Mutating a nanobody against a bacterial metalloprotease

The target is a bacterial metalloprotease, with the sequence MRISFERTGGFAGISKKKTFDTATLPPNEAQELLRLVEAADLFELPEQITSFNPQSDRFQYKVTVEDSGTQHTVTLSEVALPGTLRPLIEWLNKSRT

The starting nanobody, numbered sequentially like the target, is EVQLVESGGGLVQPGGSLRLSCTASGMTLSNRFVGWYRQAPGNQRELAATISRRGVTLYADSVKGRFTISRDKNTVYLQMNSLKPEDTAVYYCHLLVFSRDDYKYDYWGQGTQVTVSS

Co-folded model of the target and the binder:
Amino acid sequence: MRISFERTGGFAGISKKKTFDTATLPPNEAQELLRLVEAADLFELPEQITSFNPQSDRFQYKVTVEDSGTQHTVTLSEVALPGTLRPLIEWLNKSRT
Amino acid sequence: EVQLVESGGGLVQPGGSLRLSCTASGMTLSNRFVGWYRQAPGNQRELAATISRRGVTLYADSVKGRFTISRDKNTVYLQMNSLKPEDTAVYYCHLLVFSRDDYKYDYWGQGTQVTVSS
Repeated sequence: MRISFERTGGFAGISKKKTFDTATLPPNEAQELLRLVEAADLFELPEQITSFNPQSDRFQYKVTVEDSGTQHTVTLSEVALPGTLRPLIEWLNKSRT
Repeated sequence: EVQLVESGGGLVQPGGSLRLSCTASGMTLSNRFVGWYRQAPGNQRELAATISRRGVTLYADSVKGRFTISRDKNTVYLQMNSLKPEDTAVYYCHLLVFSRDDYKYDYWGQGTQVTVSS
């Protein structure tokens, strides 16, 4: 399973991009990533999760999961971040890879 | 209440094979997040293999290429080939269930002993 993570926006305007592959991660890290993807139910989330408030200037996140030829992308604004997705976003954001 | 039952453990010579099975009371495991963990005496419980709800598999480096996790409608299996003395442990089935309210529940079986000795 491959995960692509992109964060854009915020006051500084800094873009962050990361890619993760469960086949190359240490096994305990791969297990945690897989657990977080399963907890978020990422394949069943809408492709767009956004706030309709243009006055909010927060991060935007783009998460792409690829597994066995199946690909799903979720694009979301930080202010609309579902509670089940938050642990995954935080893990991806703090990871050094 | 979910209860996990492991079976298929036993005594085997080095280089031998065993197949472990895990079933759950009152449910199937066909689309569940299930793992096999093992614990040798004096050690912490460690991951051996995992299968996700979507069928993604993970293996500890120590078992990769020798162990295979699989499932059918009712049962999760661990096929253990080319067994070594260091594979001697109690093997536990682990079920992770997600709910909207709690994110997860952990269920553990009572374990099955695997002994690799000449």

Nothing here is measured experimentally; structures and binding effects alike are computational predictions.

1. The first step is R54L+L58P, both in the binder's CDR2. R54 rests against target F43, and L58 against target A30, Q31 and L34. Predicted binding by the variant trails that of the starting design, which stays the running best. No reliable complex emerges, but proline may distort the backbone and cover the target helix less well than leucine.

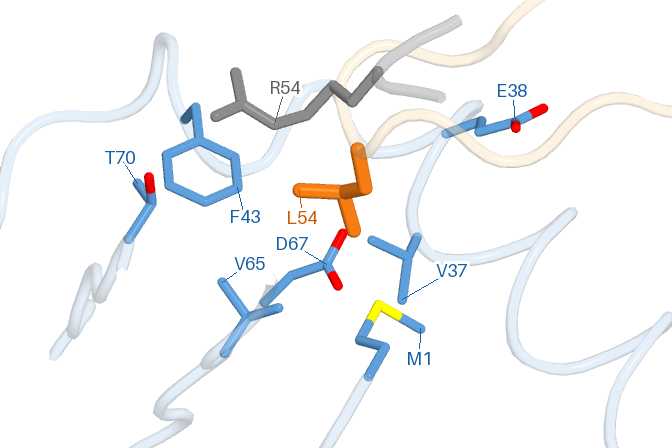
R54L near target F43 and D67, with the old side chain gray, the new one orange and target residues blue. Throughout, dashed lines are the polar contacts of just the one model drawn; some don't hold up in repeat predictions, and the text doesn't count them.

2. In F33L+S52R+L58R, binder F33 in CDR1 lies across target Q31, L34, R35 and E38, S52 grazes L34 and E38, and L58 covers A30, Q31 and L34. It would seem that these mutations leave predicted affinity lower. The new contacts are uncertain, though two arginines beside target L34 plausibly suit that nonpolar patch poorly.

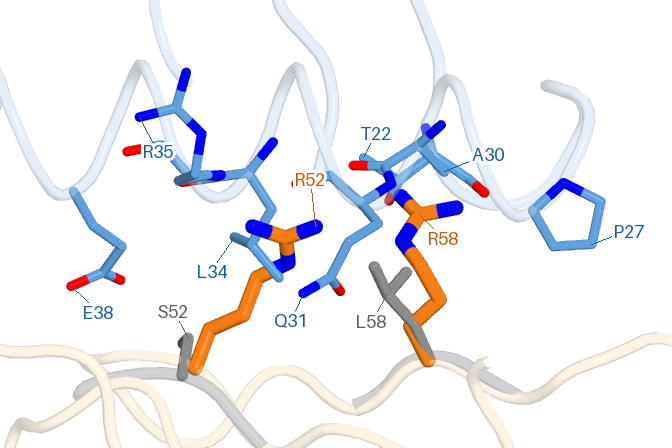
L58R and S52R overlaid on the earlier pose, near target Q31, L34 and E38.

3. Next is T50I+R54F+Y103E. Binder T50 hydrogen-bonds to target Q31, R54 leans on target F43, and Y103 in CDR3 has no lasting contact. The variant is predicted to be less able to bind. It finds no dependable placement; isoleucine's lack of a hydroxyl for Q31 is one possible cause.

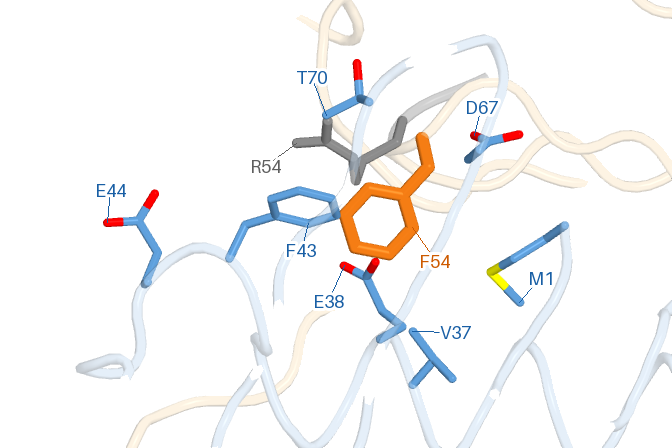
R54F beside target F43, E44 and D67.

4. T50S+K104R changes the binder threonine that packs and hydrogen-bonds with target Q31, and a CDR3 lysine close to the like-charged target R35. Once the pair is introduced, the nanobody becomes a weaker binder in the prediction, with no clear docking. Serine gives up a methyl group that may help packing, while arginine presumably preserves the repulsion.

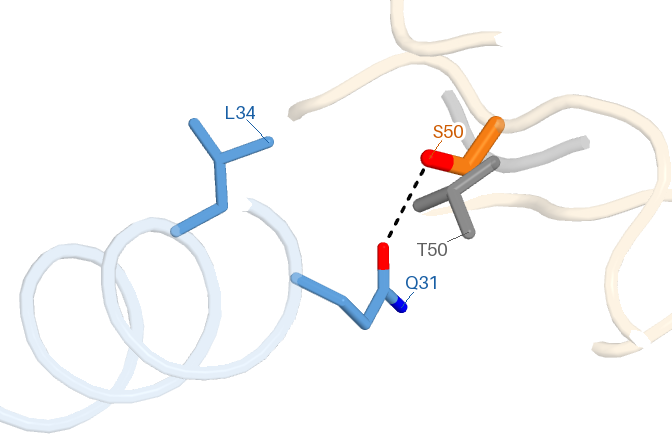
T50S beside target Q31 and L34.

5. F33Y+T50Q+V56S alters the binder's ring over the target helix, its threonine at target Q31, and a CDR2 valine touching target M1 and L34. The mutant is expected to bind less avidly than the running best. Its geometry is unresolved, but all three mutations add polarity, which may spoil close nonpolar packing.

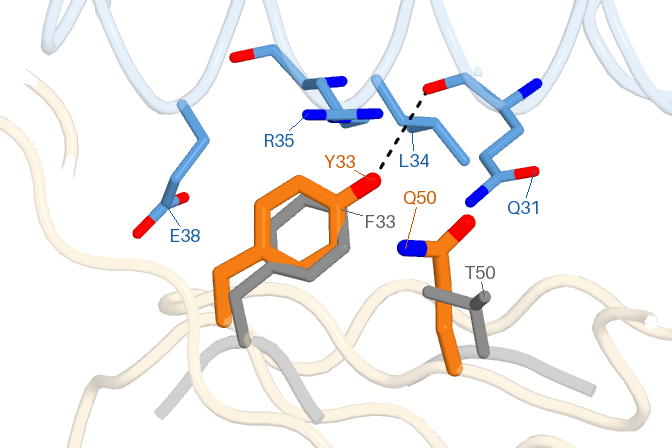
F33Y and T50Q against target Q31, L34, R35 and E38.

6. In R32K+K104E, binder R32 in CDR1 has no steady partner, and K104 sits near target R35. Predicted binding surpasses that of the running best, and both mutations are carried forward. E104 now packs against R35 and forms a salt bridge with it, while K32 stays out of contact. Turning repulsion into attraction is the likely reason, although K104E is not tested alone. Elsewhere, binder K64 gains a hydrogen bond to the backbone of target A23 and binder F98 reaches R35, while binder R53 and L58 shed some contacts.

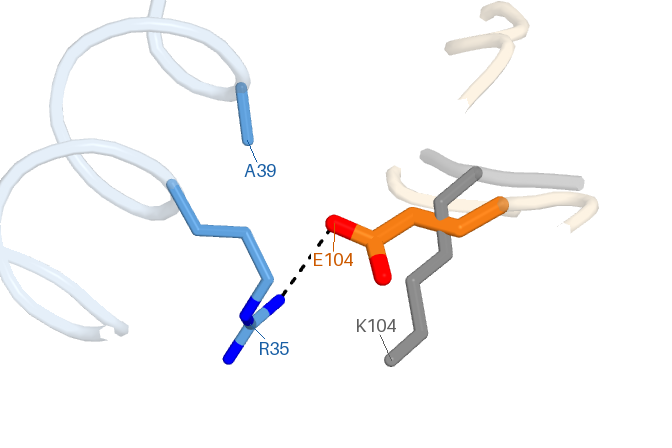
K104E beside target R35 and A39.

7. S52W+E104T replaces a binder serine that now touches target L34 and hydrogen-bonds to E38, along with the glutamate paired with target R35. It would seem that this leaves computed affinity far lower. No trustworthy complex results. Threonine cannot keep the salt bridge, and tryptophan may fit poorly in the serine's place.

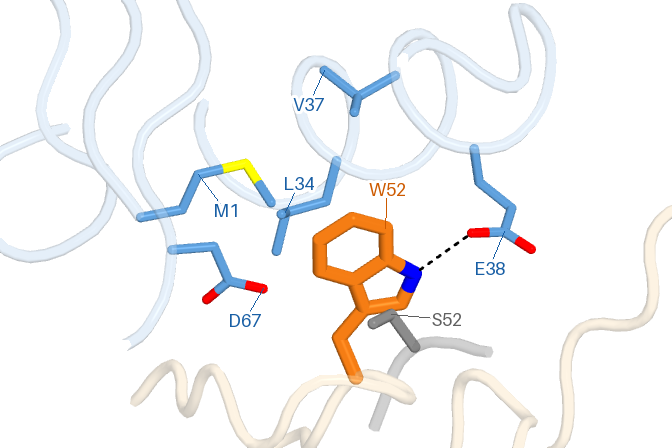
S52W near target M1, L34 and E38.

8. V97E+S99T+D102G lies wholly in CDR3, where V97 and S99 make no steady contact and D102 rests on target T84. The variant is predicted to be better able to bind, and becomes the running best. E97 and T99 still lack partners, and G102 only brushes T84, so local contacts do not explain the gain. The binder may settle differently: its R53 regains packing on target E38 and a salt bridge with D41, and its L58 reaches target T22, while its S52 and K64 lose their hydrogen bonds.

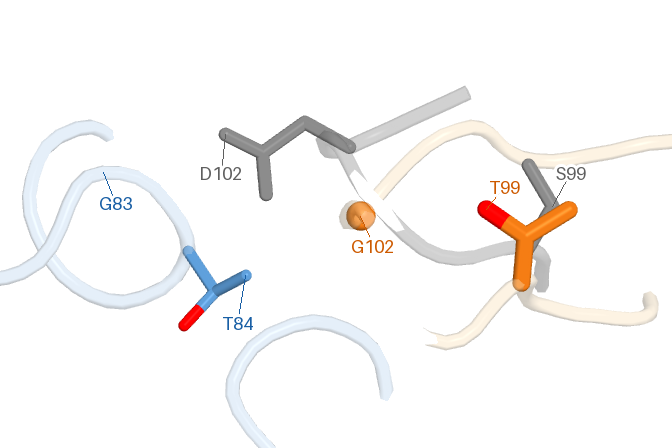
D102G and S99T near target G83 and T84.

9. T50Y+F98D changes the binder's hydrogen-bond partner for target Q31 and a CDR3 ring lying on target E38 and A39. With both introduced, the nanobody becomes a far weaker binder in the model, without a settled orientation. Aspartate probably brings negative charge against E38, and tyrosine may crowd Q31.

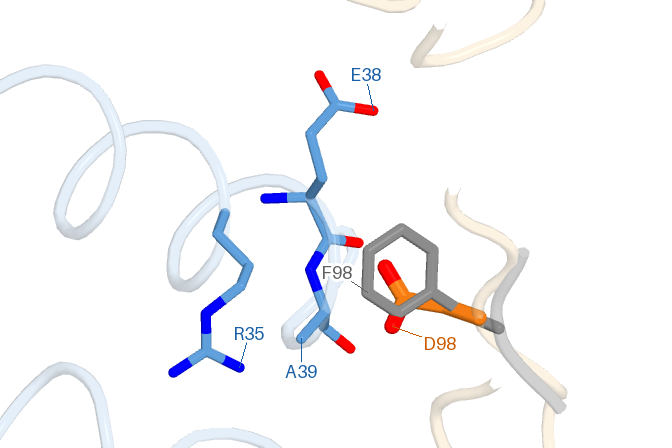
F98D overlaid on the earlier pose, near target R35, E38 and A39.

10. In F33K+L58G+D101G, binder F33 and L58 together cover the target helix from A30 to E38, while D101 in CDR3 grazes target T84. The mutant is expected to bind far less avidly than the running best. New contacts cannot be assigned, but losing two large hydrophobic side chains probably hollows out the interface.

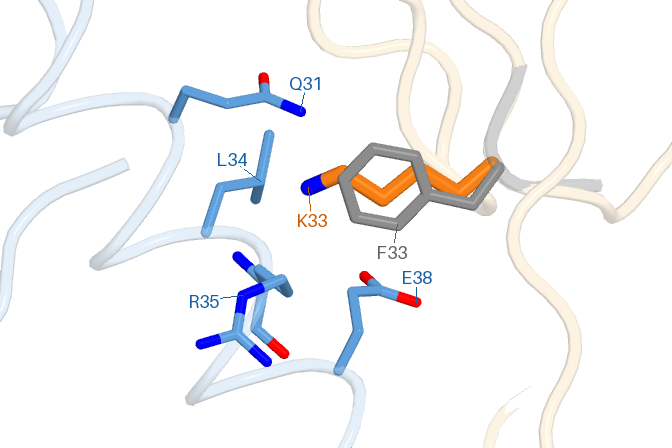
F33K overlaid on the earlier pose, facing target Q31, L34, R35 and E38.

11. L58Q+G102E+E104K changes the binder leucine on target T22, A30, Q31 and L34, the glycine near T84, and the glutamate paired with R35. Predicted binding falls far behind that of the running best. The nanobody docks differently, with Q58 on target A39 and P87, and E102 on target P46. Its K104 meets target I49, A80 and P82 and makes a backbone hydrogen bond with target T50. Renewed repulsion at R35 may help disfavor the original arrangement.

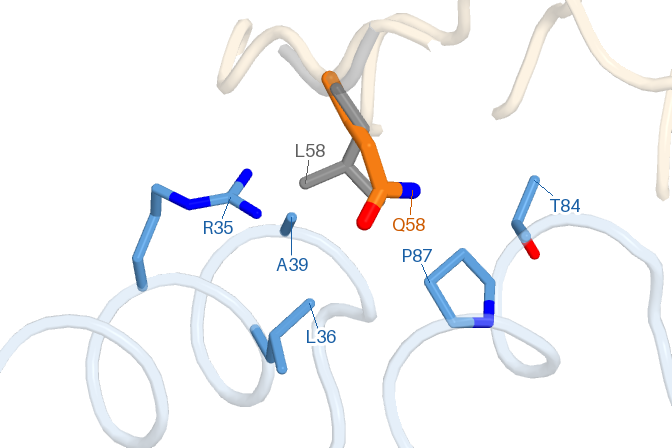
L58Q near target A39 and P87, with the earlier binder overlaid on the variant's pose.

12. L58I+D101T exchanges that same binder leucine for its isomer and replaces the aspartate skimming target T84. It would seem that the pair leaves modelled affinity far lower. There is no reliable structure, and the old contacts do not explain so large a loss or show which mutation causes it.

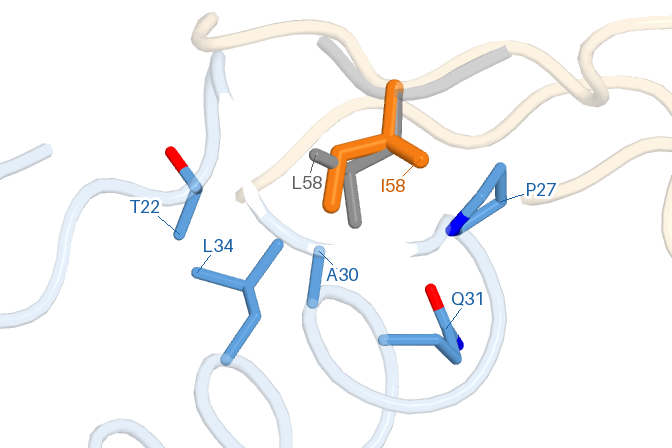
L58I overlaid on the earlier pose, near target T22, A30, Q31 and L34.

13. In R54S+R100K, binder R54 lies on target F43 and by now forms a salt bridge with D67, while R100 only brushes target T84. The variant is predicted to be much less able to bind. Its placement is uncertain, but serine offers neither arginine's reach nor its charge, making R54S the likelier cause.

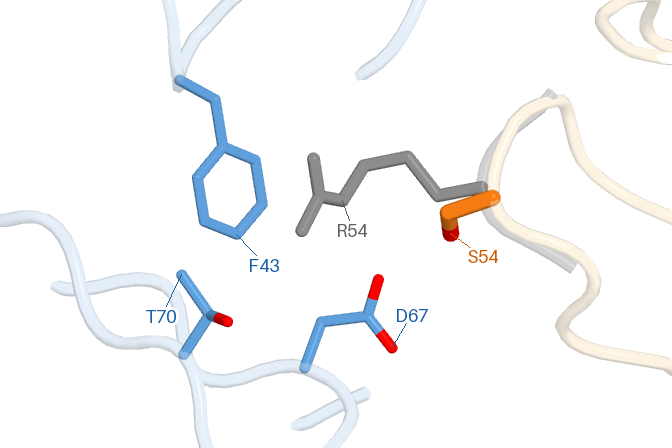
R54S overlaid on the earlier pose, beside target F43, D67 and T70.

14. R53K+R54I+V56P reworks CDR2. R53 forms salt bridges with target E38 and D41 and hydrogen-bonds to the E38 backbone, R54 engages target F43 and D67, and V56 touches target M1 and L34. Once these mutations are in, the nanobody becomes a far weaker predicted binder. No convincing complex forms, perhaps because both guanidinium groups are gone and proline constrains the loop.

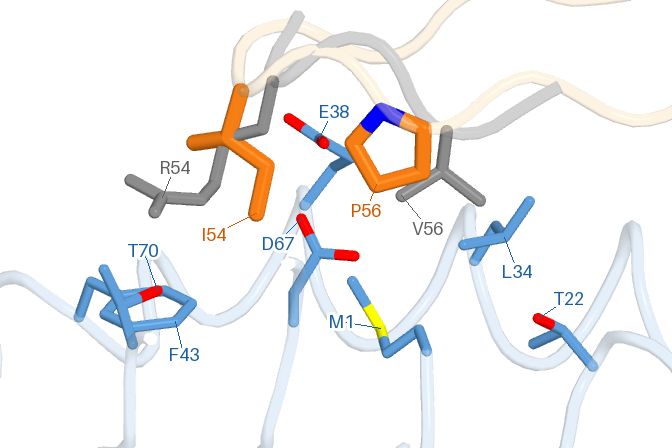
R54I and V56P near target M1, L34, F43 and D67.

15. In S52Y+L58I, binder S52 touches only target L34, and L58 covers target T22, A30, Q31 and L34. The mutant is expected to bind more avidly than the running best, and replaces it. Y52 spreads over target M1, L34 and E38 and hydrogen-bonds to E38, while I58 trades T22 for target P27. Binder R53 loses its backbone hydrogen bond, and V56 and E104 lose some packing. Tyrosine's ring and hydroxyl plausibly suit this partly nonpolar, partly acidic patch. Isoleucine is tolerated at 58 here, which casts suspicion on D101T in step 12.

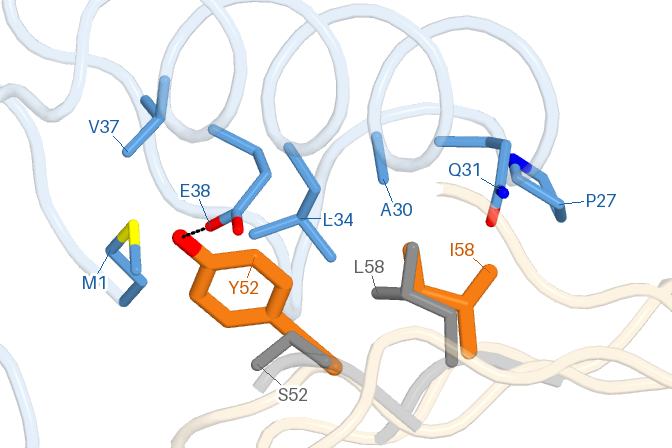
L58I and S52Y against target M1, P27, L34 and E38.

16. V56F+I58Q alters the binder valine on target M1 and the isoleucine on target P27, A30, Q31 and L34. Computed binding trails that of the running best by a wide margin. The contacts are unresolved; glutamine is probably too polar for this patch, and phenylalanine may be too bulky.

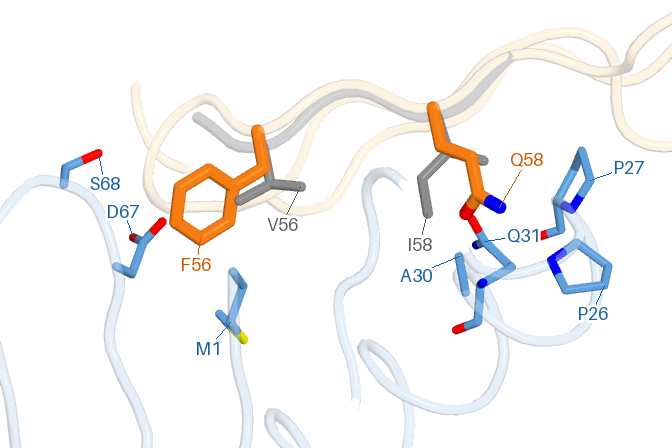
I58Q and V56F overlaid on the earlier pose, near target M1, P27, A30 and Q31.

17. D101S+E104Y replaces two binder carboxylates, one grazing target T84 and the other paired with target R35. It would seem that this leaves predicted affinity far lower, with no well-defined complex. Losing the salt bridge is a likely cause, though D101 may also matter, perhaps by shaping CDR3.

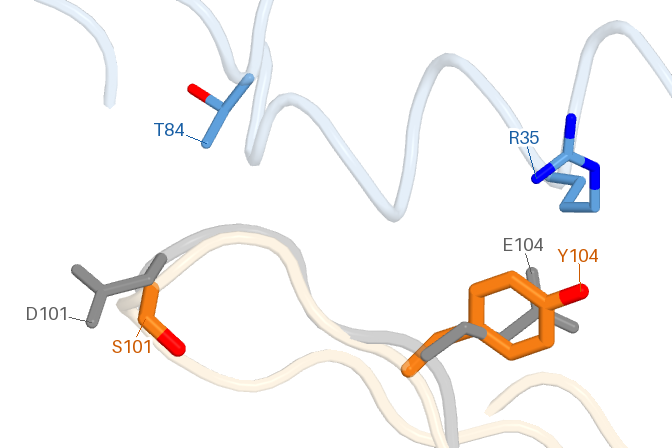
E104Y and D101S overlaid on the earlier pose, near target R35 and T84.

The best design comes from step 15 and carries R32K+S52Y+L58I+V97E+S99T+D102G+K104E. It is predicted to bind far better than the start, through a confidently modelled interface. Its sequence is EVQLVESGGGLVQPGGSLRLSCTASGMTLSNKFVGWYRQAPGNQRELAATIYRRGVTIYADSVKGRFTISRDKNTVYLQMNSLKPEDTAVYYCHLLEFTRDGYEYDYWGQGTQVTVSS

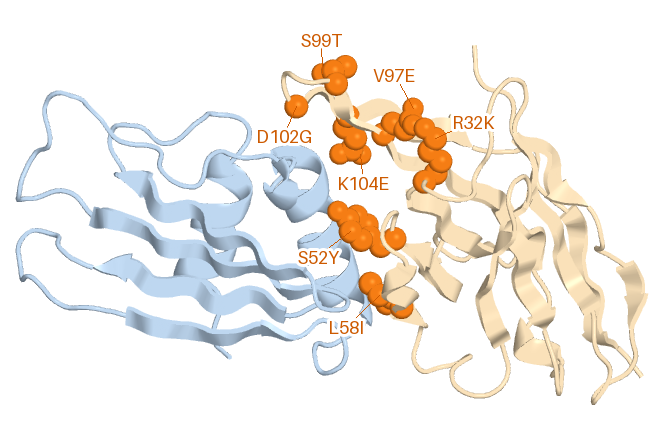
The final complex, with the target pale blue, the binder pale orange and the mutated side chains as orange spheres.

The predictions favor a binder that covers the target helix from P27 to A39 with hydrophobic side chains and matches the charges around it. On the binder, that means aromatic rings at 33 and 98, leucine or isoleucine at 58, valine at 56, threonine at 50 against target Q31, and tyrosine at 52 reaching target L34 and E38. Around this core, they favor arginines at 53 and 54 facing target E38 and D67, and glutamate at 104 facing target R35.

They disfavor variants with a positive charge near target R35, an acid at binder 98, polar residues or glycine at 58, or proline at 56 or 58. Every variant that replaces binder D101 also fares far worse, despite its slight contact. Since mutations always come in combination, each of these single-position preferences remains an inference.